The target was a DUF3791 domain-containing protein from Lachnospiraceae.

Target sequence: MSYQRRLINYTIACVNEFAEAFNLNVKEAYRYLRDFKGIEFLKDFYEEEYLLSFDNVVEDLQALCRRNGGTI

Starting nanobody, numbered sequentially rather than by an antibody scheme: QVQLQESGGGLVQAGGSLRLSCKASGIISSINMVTWYRQAPGKERELVALIKMGGVTNTVDSVKGRFTISRDNVQNTVYLEMNNLKPEDTAVYYCNAGVLPLMLRYWGQGTQVTVSS

All structures and outcomes here were predicted by computer, and none was tested in the laboratory.

The first mutant carried R105N, in CDR3 of the binder. Arg105 had formed a salt bridge with the target's Glu48, donated a hydrogen bond to the backbone of its Asp44 and rested against its Phe45. Under R105N, the interface was predicted to become weaker, so the starting design remained the incumbent, the best design so far. Asn105 only grazed Phe45, and a new contact between the binder's Pro101 and the target's Ala63 did not make up the difference. Asparagine can form hydrogen bonds, but it has no charge and was probably too short to reach arginine's polar partners.

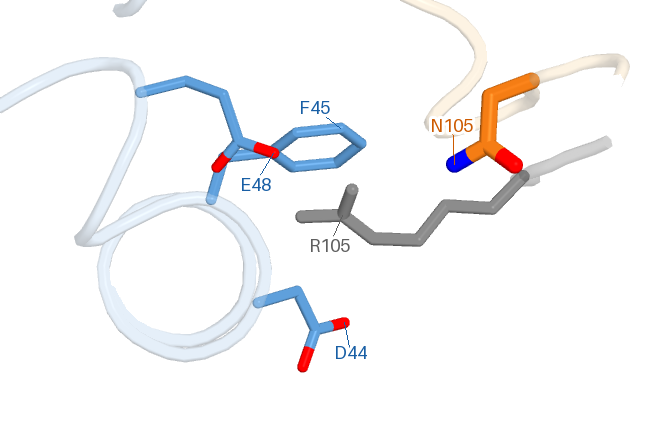
R105N is shown with the old side chain in gray, the new one in orange, and the target's Asp44, Phe45 and Glu48 in blue. Each close-up shows one of several predicted models, with close polar atoms joined by dashes; the text follows the consensus of the predictions, so the two can differ.

The next substitution was L50K, in CDR2, where Leu50 had lain against the target's Glu48 and Leu51. The change was predicted to hurt binding severely, and it was discarded. The mutant could not be placed reliably on the target, leaving no new contacts to interpret. A lysine near a glutamate can look attractive, but the likely cost here was losing a hydrophobic contact while partly burying a charge.

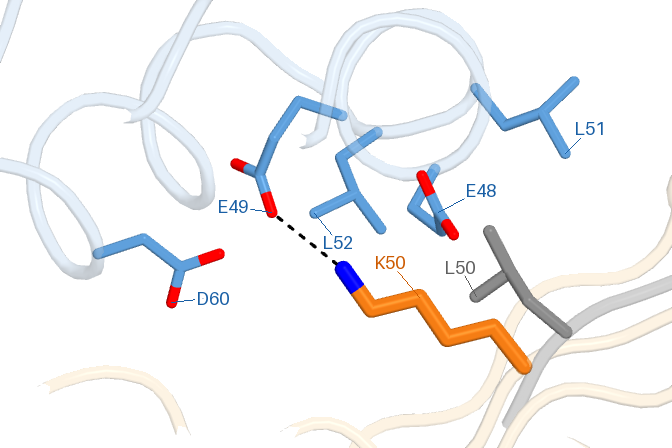
L50K is shown with the target's Glu48, Glu49, Leu51, Leu52 and Asp60.

L50D replaced the same leucine, the neighbor of the target's Glu48 and Leu51, with a short acidic residue. This variant was one to drop, with far worse predicted binding than the incumbent. Again no trustworthy bound arrangement emerged. Aspartate would offer Leu51 little nonpolar surface and might repel Glu48, although repulsion could not explain why both signs of charge fared so badly.

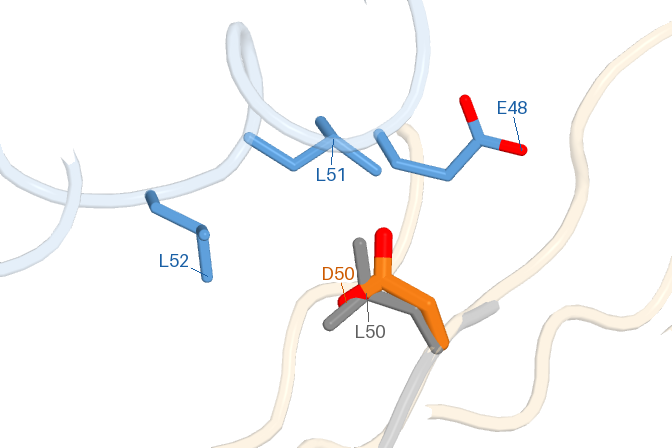
The L50D mutant is laid onto the earlier design's pose, beside the target's Glu48, Leu51 and Leu52.

In CDR1, T35R put a long, positively charged side chain in place of Thr35, which had only brushed the target's Glu48. After T35R, the binder was expected to hold the target far more loosely than the incumbent did, and threonine stayed. The modelled complex was too uncertain to show why. One possibility was that arginine did not fit in the space of a small threonine and disturbed the binder residues already gathered around Glu48.

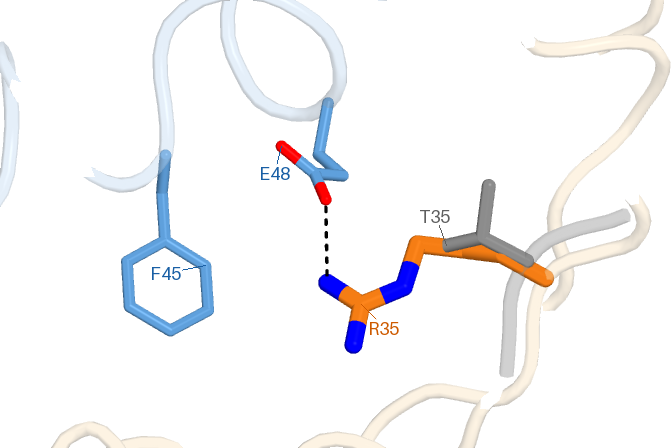
T35R is shown with the target's Phe45 and Glu48.

L50R brought arginine to the CDR2 position where leucine had touched the target's Glu48 and Leu51. For this substitution, the prediction was much looser binding, and the incumbent was unchanged. No dependable binding geometry was found. Together with lysine and aspartate, arginine suggested that this site needed a nonpolar side chain, despite the acidic target residue beside it.

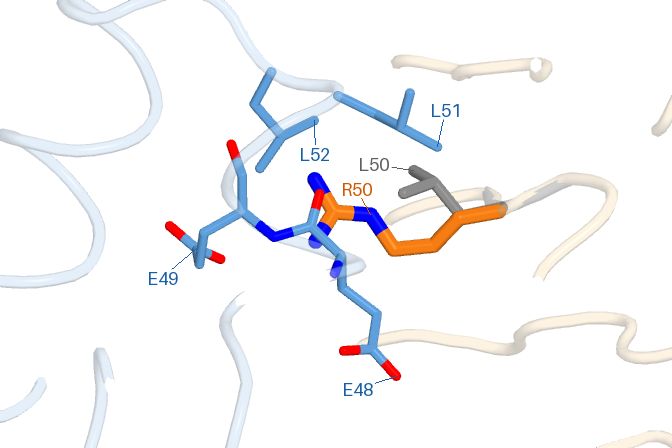
The L50R mutant is laid onto the earlier design's pose, beside the target's Glu48, Glu49, Leu51 and Leu52.

P101A altered CDR3, where the ring of Pro101 had sat against Leu64 and Arg67 on a target helix. Tighter binding was computed for P101A, and this mutant became the incumbent on which the following substitutions were made. Ala101 kept the contact with Arg67 but not the one with Leu64, so the contacts alone did not explain the gain. Proline restricts the backbone, and removing it may have let the loop settle more comfortably.

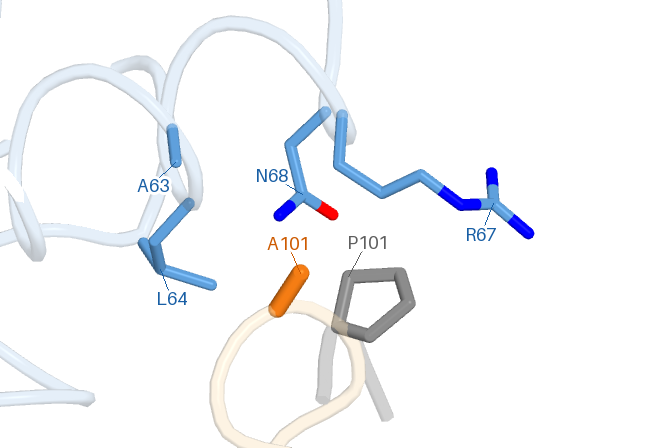
P101A is shown with the target's Ala63, Leu64, Arg67 and Asn68.

V56F enlarged a CDR2 valine that had made only glancing contact with the target's Leu52 and Asn56. Under V56F, the modelled interface became neither appreciably stronger nor weaker, and the substitution was not kept. Phe56 lay against the target's Leu51 and Leu52, and the binder's Leu50 also reached Leu52. An aromatic ring suits such a leucine patch chemically, but the extra contact apparently added little, perhaps because it lay at the margin of the interface.

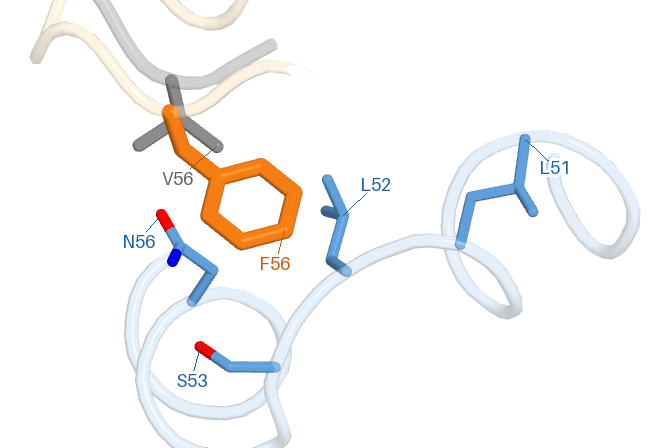
V56F is shown with the target's Leu51, Leu52, Ser53 and Asn56.

Also in CDR2, N58V replaced an asparagine that had both touched the target's Leu51 and formed a hydrogen bond to its backbone. The change was predicted to be neutral for binding, so Asn58 stayed. Val58 still touched Leu51 but could not form the hydrogen bond, and the binder's Leu50 lost its own contact with Leu51. The bond may have been worth little, as often happens when water can satisfy the same groups in the unbound proteins.

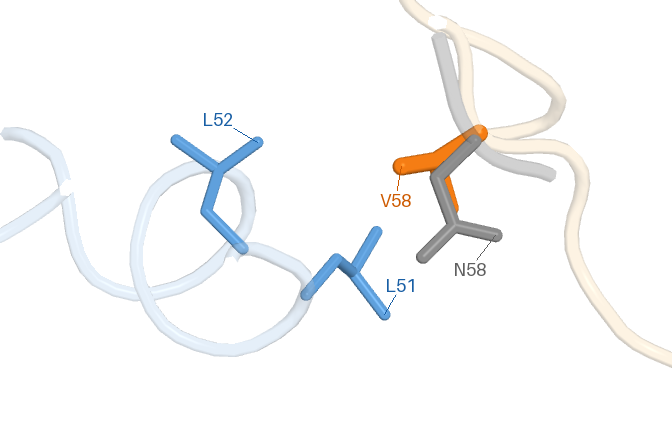
N58V is shown with the target's Leu51 and Leu52.

N58A trimmed the same asparagine, the hydrogen-bond partner of the target's Leu51, to a methyl side chain. This variant brought no real gain or loss in predicted binding and was set aside. Even Ala58 remained in contact with Leu51. Since asparagine, valine and alanine performed alike, a modest contact seemed to be all this position needed to supply.

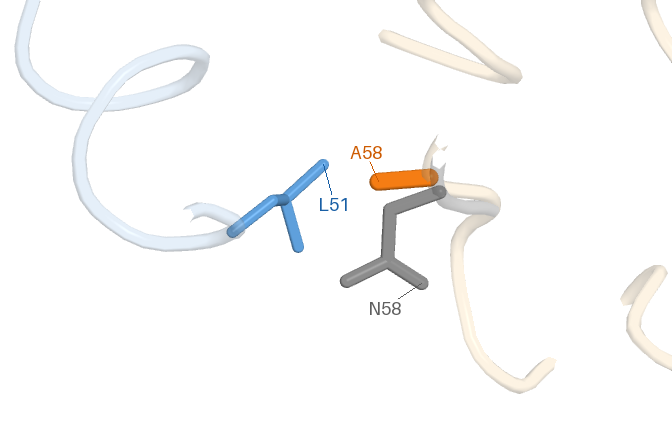
N58A is shown with the target's Leu51.

L50R was then tried on the incumbent carrying P101A, again replacing the leucine that lay against the target's Glu48 and Leu51. After L50R, the binder was predicted to grip the target far more loosely than the incumbent did, and Leu50 was retained. As before, the complex could not be modelled with confidence. The altered CDR3 evidently did nothing to make a long, charged side chain acceptable at this CDR2 site.

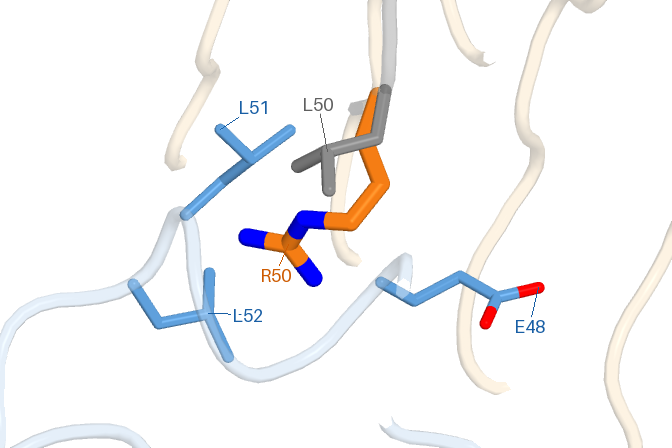
L50R is shown with the target's Glu48, Leu51 and Leu52.

R105P placed proline in CDR3, where arginine had engaged the target's Asp44 backbone, Phe45 and Glu48. For this mutant, the prediction was much weaker binding, and it was rejected. Pro105 made no lasting contact with the target. Elsewhere, the binder's Met33, Leu100 and Ala101 lost touch with the target's Glu48, Phe45 and Arg67, respectively, although its Leu50 gained a contact with the target's Leu52. Like asparagine, proline removed the salt bridge and hydrogen bond, and the wider losses suggested that it also distorted the loop or shifted the binder.

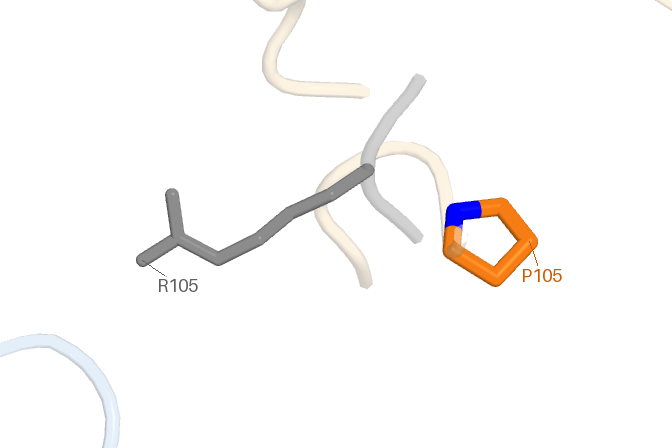
R105P is shown with the old binder laid onto the new pose and no target residue close enough to be drawn.

L50T introduced a smaller, uncharged polar residue where Leu50 had met the target's Glu48 and Leu51. Weaker binding was computed for L50T, so the incumbent stood, though the penalty was milder than with the charged residues. Thr50 touched the target's Leu51 and Leu52 but no longer Glu48. The binder's Thr35 now pressed against Glu48, and its Lys52 gained a hydrogen bond to the target's Asn56. Threonine probably avoided the cost of burying a charge while still filling the site less well than leucine.

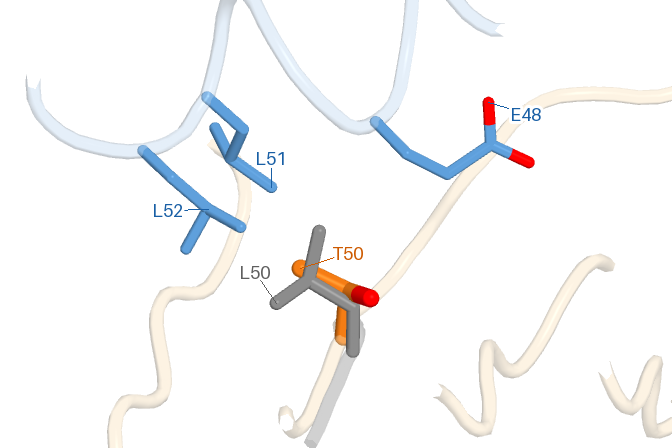
L50T is shown with the target's Glu48, Leu51 and Leu52.

G98A added a methyl group to CDR3 at Gly98, which had made no consistent contact with the target. Under G98A, the interface was predicted to become stronger, and the mutant, now carrying both P101A and G98A, became the incumbent. Ala98 rested against the target's Phe45, while the binder's Ala101 lost its contact with the target's Arg67. The methyl group likely filled a small gap beside the aromatic ring. Alanine is also less flexible than glycine and may have steadied the loop.

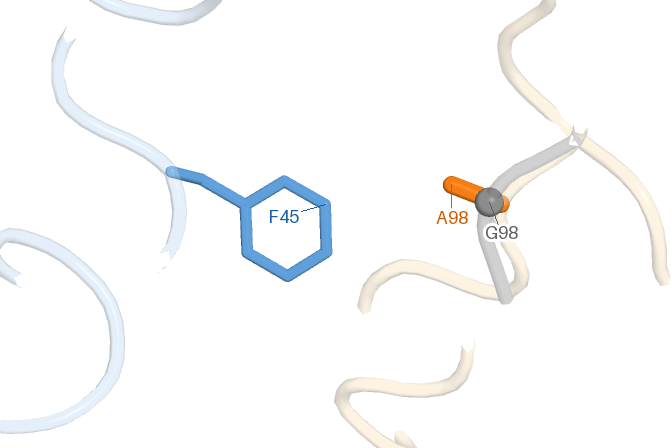
G98A is shown with the target's Phe45.

L102R changed a CDR3 leucine that had leaned on the target's Arg67. The change was neutral for predicted binding and was not carried forward. Arg102 still lay against Arg67, which brought like charges close together. Arginine's long hydrocarbon stem may have preserved the contact while surrounding water softened the repulsion, a tolerance that position 50 had not shown.

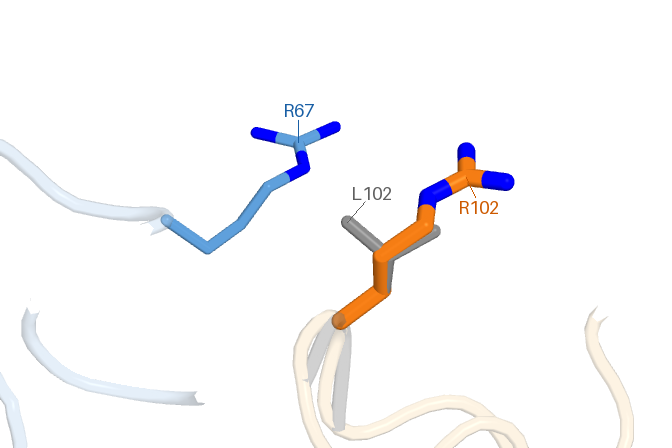
L102R is shown with the target's Arg67.

N58A was tried again on the new incumbent, where Asn58 had still touched the target's Leu51 and bonded to its backbone. The variant offered neither gain nor loss in computed binding, and asparagine stayed. Ala58 kept the Leu51 contact. In CDR3, Ala101 regained its contact with the target's Arg67, and Met103 lost one with the target's Asp44. The same outcome in a second background supported the inference that this hydrogen bond was dispensable.

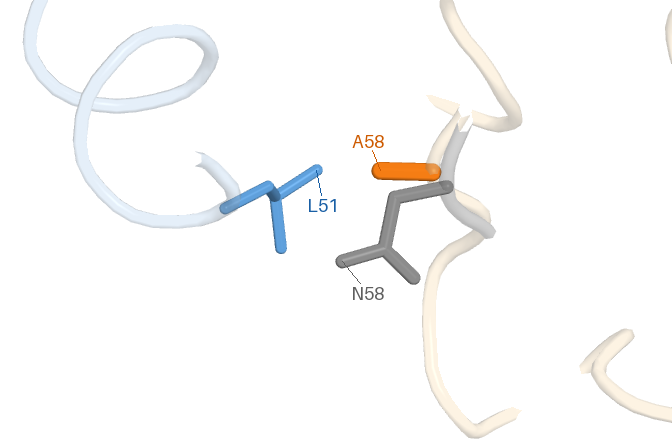
N58A is shown beside the target's Leu51.

V99I lengthened Val99, a CDR3 residue that had had no stable contact with the target. After V99I, the binder was expected to hold on about as tightly as the incumbent did, and valine was retained. Ile99 did not engage the target either. The added carbon probably had no target surface within reach, even though the neighboring Ala98 and Leu100 both lay in the interface.

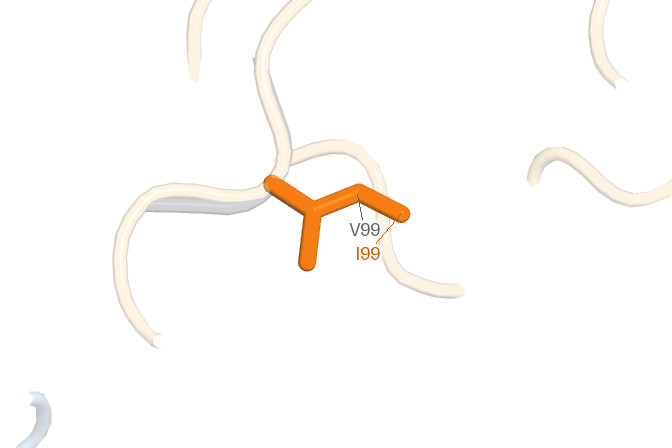
V99I is shown with no target residue near enough to be drawn.

The best design overall carried G98A and P101A. It was predicted to bind far better than the starting nanobody, and its interface was modelled with confidence.

Final sequence: QVQLQESGGGLVQAGGSLRLSCKASGIISSINMVTWYRQAPGKERELVALIKMGGVTNTVDSVKGRFTISRDNVQNTVYLEMNNLKPEDTAVYYCNAAVLALMLRYWGQGTQVTVSS

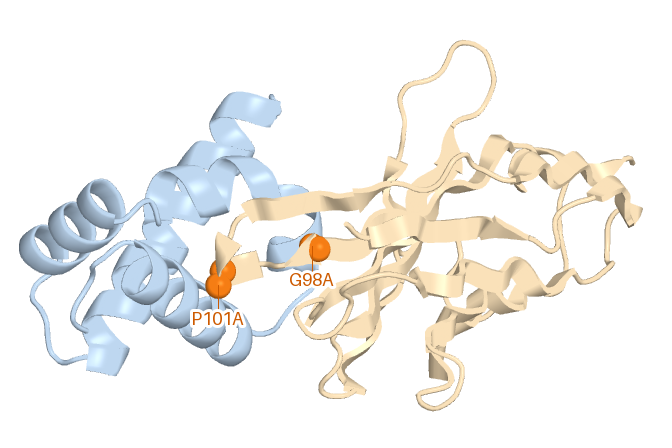
The whole final complex is shown with the target in pale blue, the binder in pale orange, and the side chains changed by G98A and P101A as orange spheres.

The predictions favored a binder that surrounded the target's Phe45 with nonpolar surface and gave its Glu48 well-placed polar partners. The binder's Met33, Ala98, Leu100 and Met103 all met Phe45, with the last two also covering the target's Phe41 and Met103 reaching its Leu64. Arginine was preferred at binder position 105, where it linked the target's Asp44 backbone, Phe45 and Glu48. The framework residue Tyr37 formed a hydrogen bond to Glu48, and the binder's Lys52 paired with the target's Asp60, though neither was varied. The binder's Leu47 and Leu50 covered the target's Glu48 and Leu51, and leucine at position 50 outperformed every replacement tried.

Within CDR3, the predictions favored small alanines over glycine at position 98 and proline at position 101. Binder positions 56, 58, 99 and 102 tolerated the substitutions tried without benefiting from them. The changes to avoid, by these predictions, were a charged residue at position 50 or, less severely, threonine there, arginine at position 35, and the loss of Arg105, especially to proline.